# Minibinder mutations against elongation factor 1-beta

The target was elongation factor 1-beta from Candidatus Bathyarchaeota archaeon.

Target sequence: MPAMRRSNYLAMRKMPRLRPTLQMSKVRLHRTIEKIQLTKVLVSIKIFPSDTTTDMNVLKDKVRKTLEGKASIYKYEEEPVAFGLVALIAHVLVPEEVQGRMDEVEDLLKQTDGVSEVQVMVSRRIA

Starting binder sequence: SRRLRRRLLRYFERFLREILAGRKPAFELISASENVRVYELEDDGVTQRVVERKITLDDEPMYEYTLAYQVKGKARFLAMVLIPASLRRRQ

This is the structural model for those sequences.
């Protein structure tokens, strides 16, 4: 059974861009303003280290540096896996207006030394 | 090694087939809680664990299966799969 890891965030990635408001009725203008004000997507990303030698504070620092200028990290969680392996959950705010930013974030994290796998767990818009 | 990882992935694939079909996998259930089950298979000095987590992703119930192994006291993460709960046959 192939993994289904990417299906949910692909839907978020394809959200339509809003057009300028100059050609819109009062109702369409109101809806356009609401969509423009949705500038961030809250994403929870689970990061699996390769082995138990990965210091969680070192990994958090690498994640912070990797995402600097790309997304804002507002908190981390740690989740035990097995045999002393611990997954790092990064809760990040990703700018919606930058096309491809979600894919970029996931790819950069996958390329981080000491990381075996990355999975986007939750995505939602916030105001 | 590459040969070891390939063998363990074959065991993992078999585990997933059995679980999805509603059959008992060859792995032993060693721990169970409301949202987490841990299965174990020990073979030829290698201990594999599959951790099953019930989660929700964008309001869809999912199972997350994570494969890790330990040999000579050293543990490594090997694989993870997300499966919609709807694909798992009921028991």
């Amino acid at each position: 059974m192939p993994a289904m890891r990417r299906s949910n965030y692909l839907a978020m990635r394809k959200m339509p861009r809003l057009r300028p408001t100059l050609q819109m009725s009062k109702v369409r203008l109101h809806r356009t303003i609401e969509k423009i004000q949705l500038t961030k997507v809250l994403v929870s990303i689970k990061i699996f280290p390769s082995d138990t030698t990965t210091d969680m504070n070192v990994l958090k620092d690498k994640v912070r540096k990797t995402l600097e200028g790309k997304a804002s990290i507002y908190k981390y969680e740690e989740e035990p896996v097995a045999f002393g392996l611990v997954a790092l959950i990064a809760h990040v705010l990703v700018p919606e207006e930058v096309q491809g930013r979600m894919d970029e974030v996931e790819d950069l994290l996958k390329q981080t030394d000491g990381v075996s796998e990355v999975q986007v767990m939750v995505s939602r818009r916030i105001a | 090694s590459r040969r070891l990882r390939r063998r363990l992935l074959r065991y993992f694939e078999r585990f997933l087939r059995e679980i999805l079909a509603g059959r008992k996998p060859a792995f032993e259930l060693i721990s169970a809680s409301e949202n987490v089950r841990v299965y174990e298979l020990e073979d030829d000095g290698v201990t594999q664990r599959v951790v099953e987590r019930k989660i929700t992703l964008d309001d869809e119930p999912m199972y997350e299966y994570t494969l890790a192994y330990q040999v000579k006291g050293k543990a490594r993460f090997l694989a993870m799969v997300l499966i919609p709960a709807s694909l798992r046959r009921r028991q």

All structures and outcomes described here were computed, and none was measured in an experiment.

## The Lys46, Met121 and Asp51 contacts

The first mutant combined E64R and L82F, and predicted binding was greatly reduced. Glu64, on the binder's fourth strand, had formed a salt bridge with target Lys46, while Leu82 on the fifth strand lay against target Gln119. The mutant could not be placed reliably on the target. Arginine may have turned attraction to Lys46 into repulsion, though the two mutations were not separated.

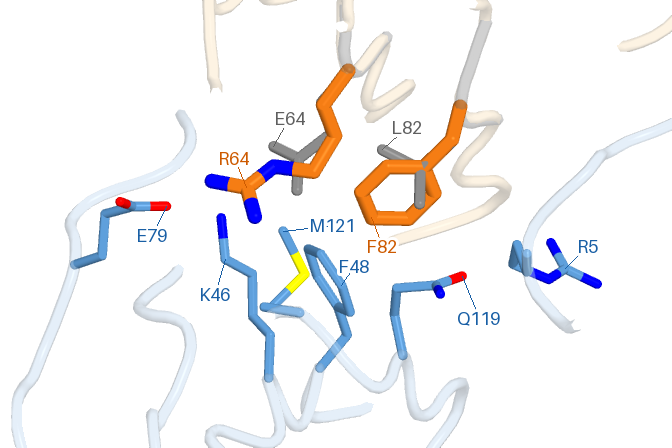
E64R and L82F overlaid on the parent's pose near target Lys46, Glu79 and Gln119, with old side chains gray, new ones orange and target residues blue. The close-ups each come from a single predicted structure, whose polar contacts are dashed; the discussion ignores those that don't recur across predictions.

Q48P with L57Y reduced predicted binding. Both sit on the binder's third strand, where Gln48 had no lasting contact with the target and Leu57 rested against target Met121. No dependable complex emerged. Proline lacks a backbone NH and may have disrupted the strand, or tyrosine may have fitted poorly beside Met121.

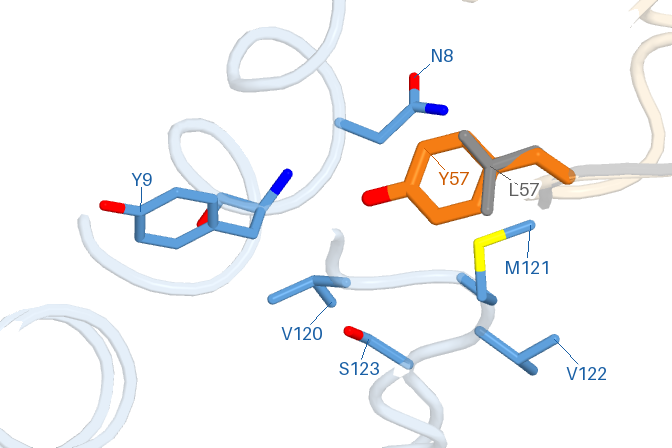
L57Y superimposed on the parent's pose, with target Val120, Met121 and Val122.

With Q70T and R76E, predicted binding was reduced. Binder Gln70 had touched Phe83 in a target loop, and binder Arg76 had made a salt bridge with target Asp51. The mutant's placement was uncertain, but a glutamate facing Asp51 would be expected to repel it, and the shorter threonine might not reach Phe83.

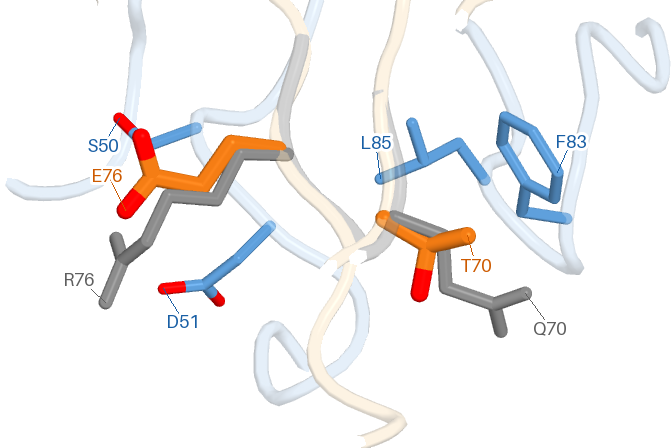
R76E and Q70T overlaid on the parent's pose, near target Asp51 and Phe83.

Pairing Q48D with E64K sharply reduced predicted binding. The model settled on no particular arrangement of the two chains. Since binder Gln48 had no regular partner on the target, losing the salt bridge from Glu64 to target Lys46 seemed the likelier cause, although aspartate is also a poor strand former.

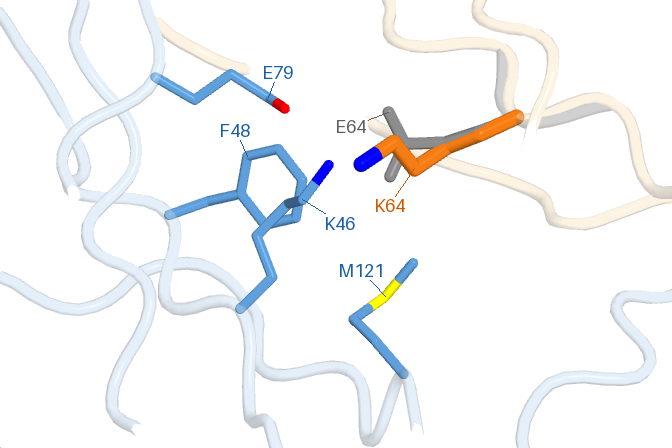
E64K on the parent's pose, alongside target Lys46 and Glu79.

## The Met121 edge and the Phe83 loop

D58G and L78A together improved predicted binding, and this mutant became the parent sequence. Asp58, in a binder loop, had only grazed target Ser123, and the glycine made no consistent contact. Binder position 78 held no contact with either side chain. The contacts did not explain the gain, though glycine may have eased the loop's backbone geometry.

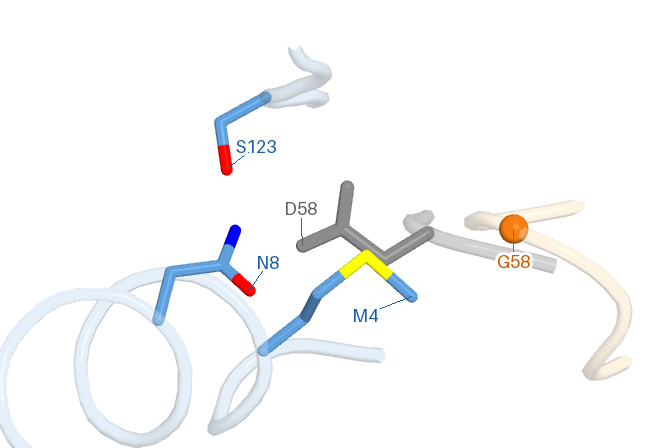
D58G, with target Met4, Asn8 and Ser123.

Predicted binding was reduced when A75S and F77Y each added a hydroxyl to the binder's fifth strand. Ser75 kept the alanine's contacts with target Phe83 and Leu85 and gained a hydrogen bond to the Phe83 backbone. Tyr77 lay against target Phe48 and Glu117, as the phenylalanine had. Elsewhere, binder Met80 reached target Met121, but binder Leu82 lost target Gln119. The new hydrogen bond may not have repaid the cost of bringing polar groups into a largely nonpolar patch.

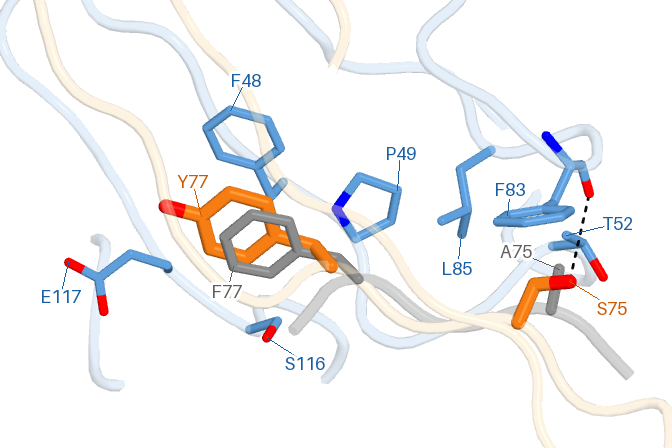
F77Y and A75S among target Phe48, Phe83, Leu85 and Glu117.

The mutant carrying E28A and A68V showed improved predicted binding and became the parent sequence. Binder position 28 stayed out of the interface. On the fourth strand, Ala68 had touched only target Phe83, whereas valine also reached Ala82 and Leu85, plausibly filling this hydrophobic patch better.

The binder also moved on the target. Its Val51 met target Val81, and its Arg76 formed a salt bridge with target Asp51. Its Ala75 lost target Leu85 but gained a backbone hydrogen bond with target Thr52.

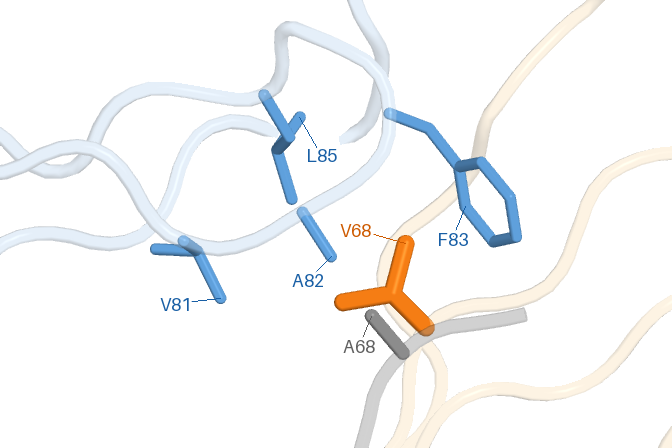
A68V beside target Val81, Ala82, Phe83 and Leu85.

I55V with Q70K improved predicted binding, and both were carried forward in the parent sequence. Ile55, on the binder's third strand, had merely brushed target Met121, but with the binder repositioned, the smaller valine sat against it. Binder Lys70 kept the glutamine's contact with target Phe83, perhaps through its long aliphatic stem. Closer seating at Met121 was a possible explanation, but neither mutation was tested alone.

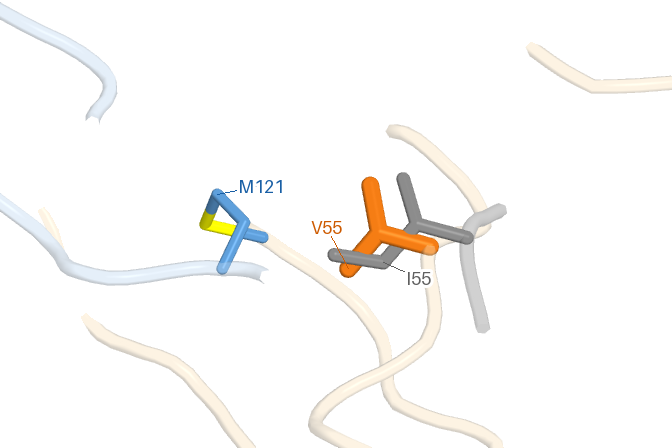
I55V next to target Met121.

## The target's strands and adjoining loops

Combining E40F with L82F greatly reduced predicted binding. Glu40, on the binder's second strand, had been at the fringe of target Phe83, and binder Leu82 had contacted target Gln119. No trustworthy complex was obtained. L82F had now appeared in two poor mutants, which cast suspicion on it, but each time another mutation could have been responsible.

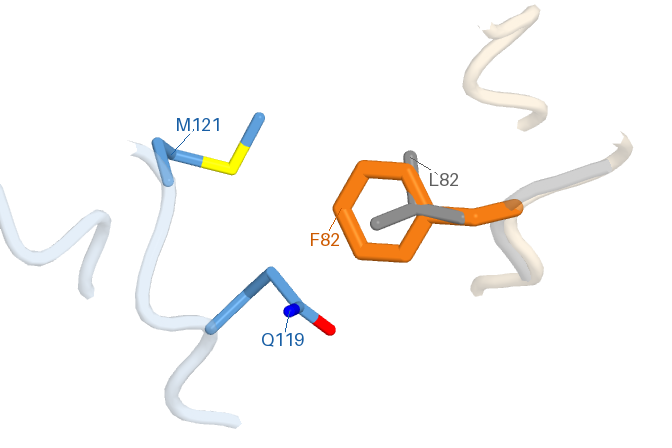
L82F overlaid on the parent's pose, near target Gln119 and Met121.

For A75K with F77L, predicted binding was much reduced. Binder Ala75 had lain against target Phe83, with its backbone hydrogen-bonded to target Thr52. Binder Phe77 had contacted target Phe48, Ser50, Ser116 and Glu117 and made a backbone hydrogen bond with Ser50. The mutant had no well-defined position. Leucine probably could not cover the same surface as the ring, and lysine may have crowded the site that alanine occupied.

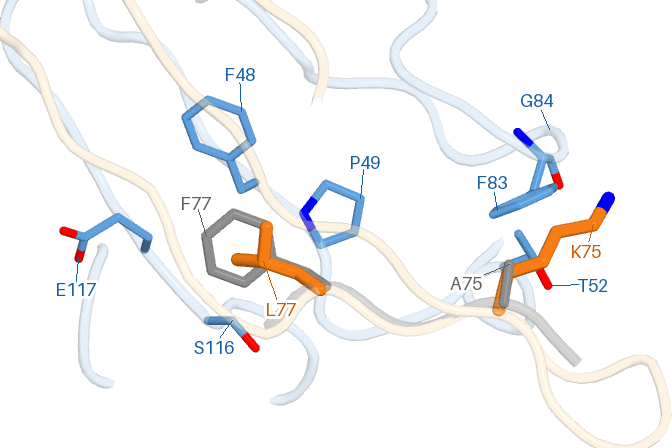
F77L and A75K superimposed on the parent's pose, with target Phe48, Thr52, Phe83 and Glu117.

R53W and E64Y brought a large reduction in predicted binding. Binder Arg53 had formed a salt bridge with target Glu79 and a hydrogen bond to the backbone of target Pro80, next to the bridge between binder Glu64 and target Lys46. Each binder residue also lay near a target charge of its own sign, suggesting a balanced network. Neutral aromatics could supply neither salt bridge, and the model found no convincing way to dock the mutant.

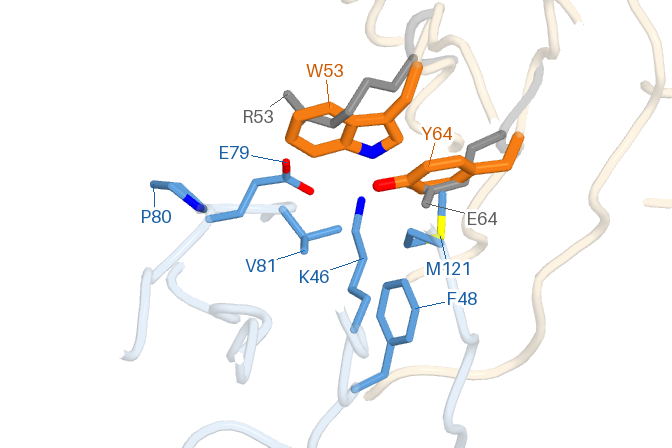
E64Y and R53W on the parent's pose, near target Lys46, Glu79 and Pro80.

Predicted binding was strongly reduced by R49Y with E64D. Arg49, on the binder's third strand, had lain across target Ala82 and Phe83, and binder Glu64 had both touched and paired with target Lys46. The mutant's complex was too uncertain to inspect. Aspartate kept the charge but may have been too short for the salt bridge, or the rigid tyrosine may have been at fault.

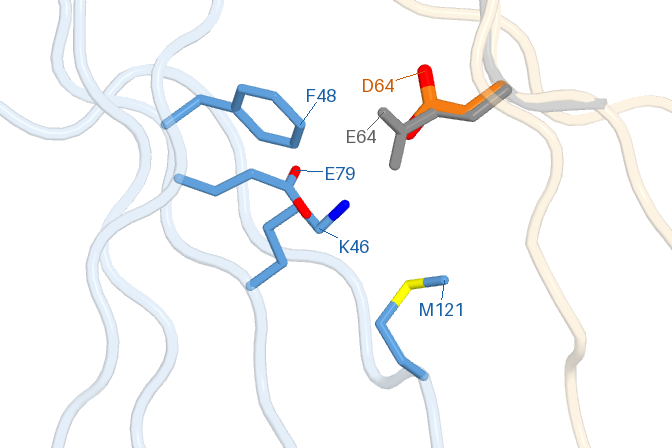
E64D overlaid on the parent's pose, with target Lys46 and Glu79.

The V68I and K70L mutant had greatly reduced predicted binding. Binder Val68 had nestled among target Ala82, Phe83 and Leu85, with binder Lys70 also against Phe83. Although both replacements were hydrophobic, no reliable placement was found. Isoleucine may have overfilled a space that suited valine, or branched leucine may have fitted less well than flexible lysine.

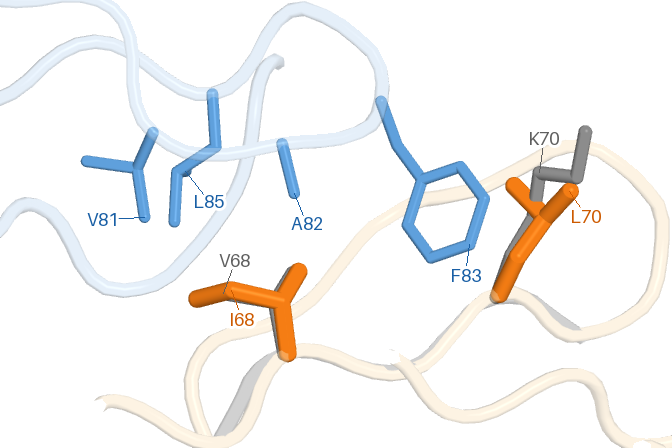
V68I and K70L superimposed on the parent's pose, around target Ala82, Phe83 and Leu85.

When R49Y was paired with E64K, predicted binding was again sharply reduced. The mutant replaced the arginine lying over target Ala82 and Phe83 and the glutamate paired with target Lys46, and it gave no credible complex. Every replacement of binder Glu64 had fared badly, consistent with a need for both its charge and its reach, although each came with a second mutation.

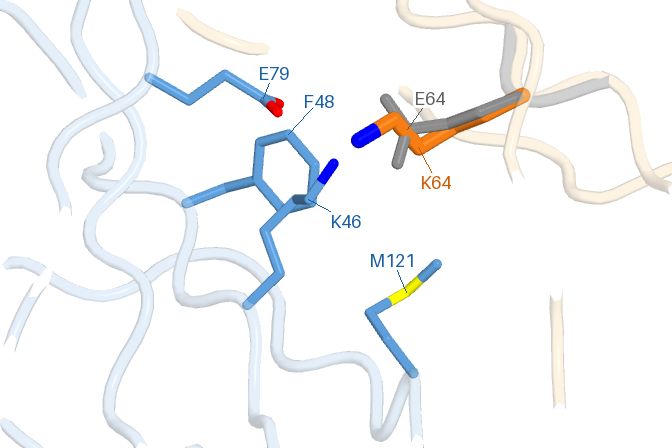
E64K on the parent's pose, near target Lys46, Phe48 and Glu79.

## The fifth binder strand and the Gln119 surface

M80L with L82Y improved predicted binding, giving a new parent sequence. Binder Met80 had contacted target Phe48 and Gln119. In a shifted complex, leucine kept Phe48 and met Glu117 instead. Binder Tyr82 retained the contact with Gln119 and extended to target Met121, while binder Leu57 gained Gln119. Broader coverage of this target strand may have produced the gain. An aromatic ring could evidently be accommodated at position 82, at least as tyrosine alongside Leu80.

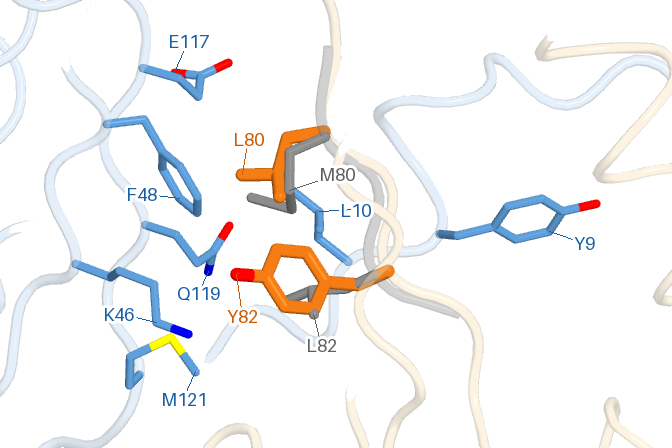
M80L and L82Y with the previous binder overlaid on the new pose, near target Phe48, Glu117, Gln119 and Met121.

A75H and V81I markedly reduced predicted binding. Binder His75 preserved the backbone hydrogen bond to target Thr52 and the contact with target Phe83, and it also pressed against Thr52. Binder position 81 had no sustained target contact before or after. These contacts left the large drop unexplained, though the serine, lysine and histidine mutants together hinted that position 75 suited a small nonpolar residue.

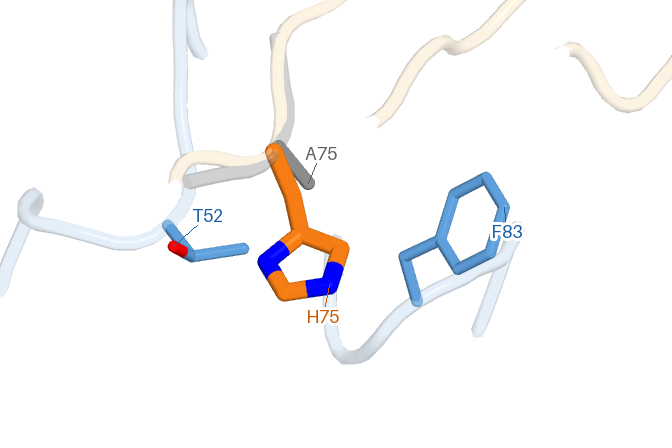
A75H with target Thr52 and Phe83.

L9Q and L57V left predicted binding essentially unchanged, and the parent sequence was retained. In the binder's first helix, Leu9 had skimmed target Arg6, while glutamine rested against target Met4. Binder Leu57 had sat against target Gln119 and Met121, but valine made only glancing contact with these and Val120. Either the two effects offset each other or neither mattered much.

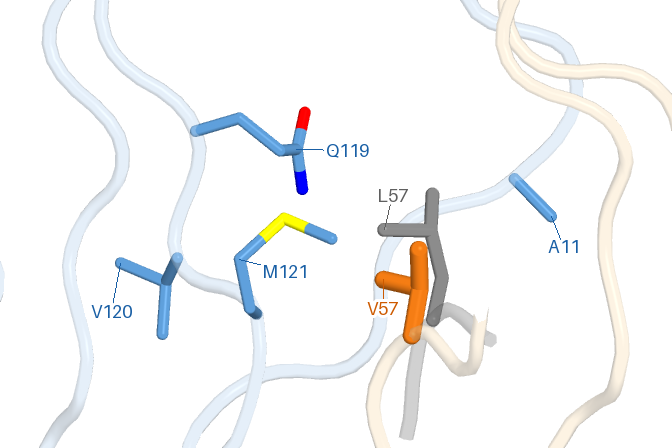
L57V near target Gln119, Val120 and Met121.

With E60N and L80M, predicted binding was greatly reduced. Binder position 60 had no persistent target contact in either form. The restored Met80 touched target Lys46, Phe48 and Gln119, where leucine had touched Phe48 and Glu117, and the binder changed position. Its Val55 lost target Met121, its Leu57 lost target Gln119, and its Gly58 lost a backbone hydrogen bond to Met121. This suggested that Leu80 helped keep that edge seated, although E60N could have contributed.

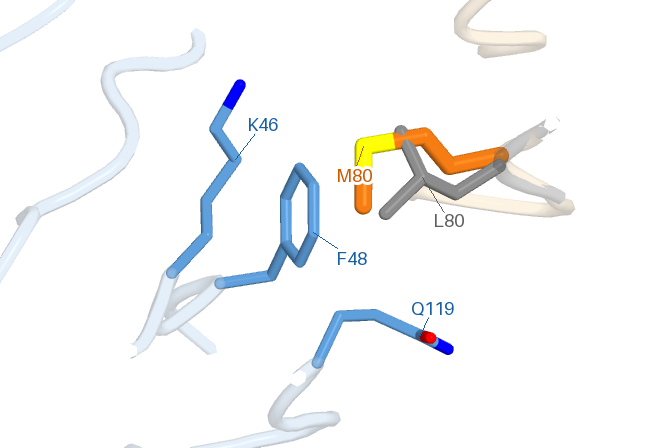
L80M with the parent overlaid on the mutant's pose, beside target Lys46, Phe48 and Gln119.

## The final design and the target's preferences

The best design came from the M80L and L82Y mutant, which also carried D58G, L78A, E28A, A68V, I55V and Q70K. Its predicted binding was greatly improved over the starting binder, and its interface was modelled with confidence.

Final binder sequence: SRRLRRRLLRYFERFLREILAGRKPAFALISASENVRVYELEDDGVTQRVVERKVTLGDEPMYEYTLVYKVKGKARFAALVYIPASLRRRQ

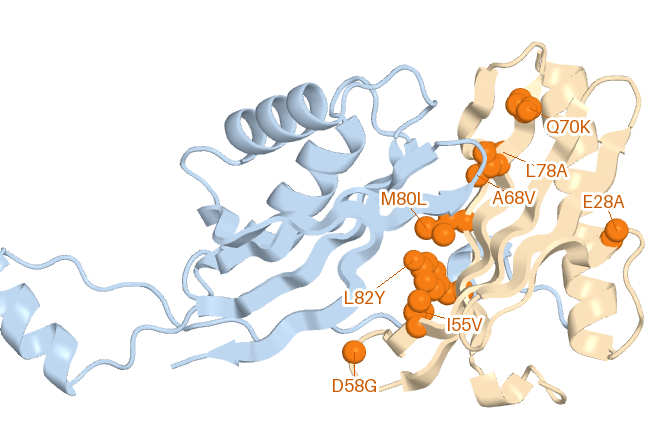
The final complex, with the target pale blue, the binder pale orange and side chains that differ from the start as orange spheres.

The predictions favored a binder whose third, fourth and fifth strands carried the interface, with the caveat that every mutation was tested in a pair. Around target Val81 to Leu85, they favored compact nonpolar side chains at binder Val51, Val68 and Ala75, with Thr47 and the long, flexible Arg49 and Lys70 against Phe83. Target Phe48 was covered by binder Thr66, aromatic Phe77 and aliphatic Leu80, and the backbones of Ala75 and Phe77 hydrogen-bonded to target Thr52 and Ser50.

Along target Gln119 and Met121, the favored binder residues were Val55, Tyr82 and a medium-sized aliphatic residue at 57, with the Gly58 backbone bonded to Met121. The preferred charges were binder Arg53 opposite target Glu79, Glu64 opposite target Lys46, and Arg76 near target Asp51.

The predictions disfavored mutants that reversed or removed those binder charges, shortened Glu64, enlarged Ala75, replaced Phe77 or Arg49, or put proline in the third strand. Added hydrophobicity was no guarantee of better predicted binding, and the side chains around target Phe83 appeared to need the right size and shape.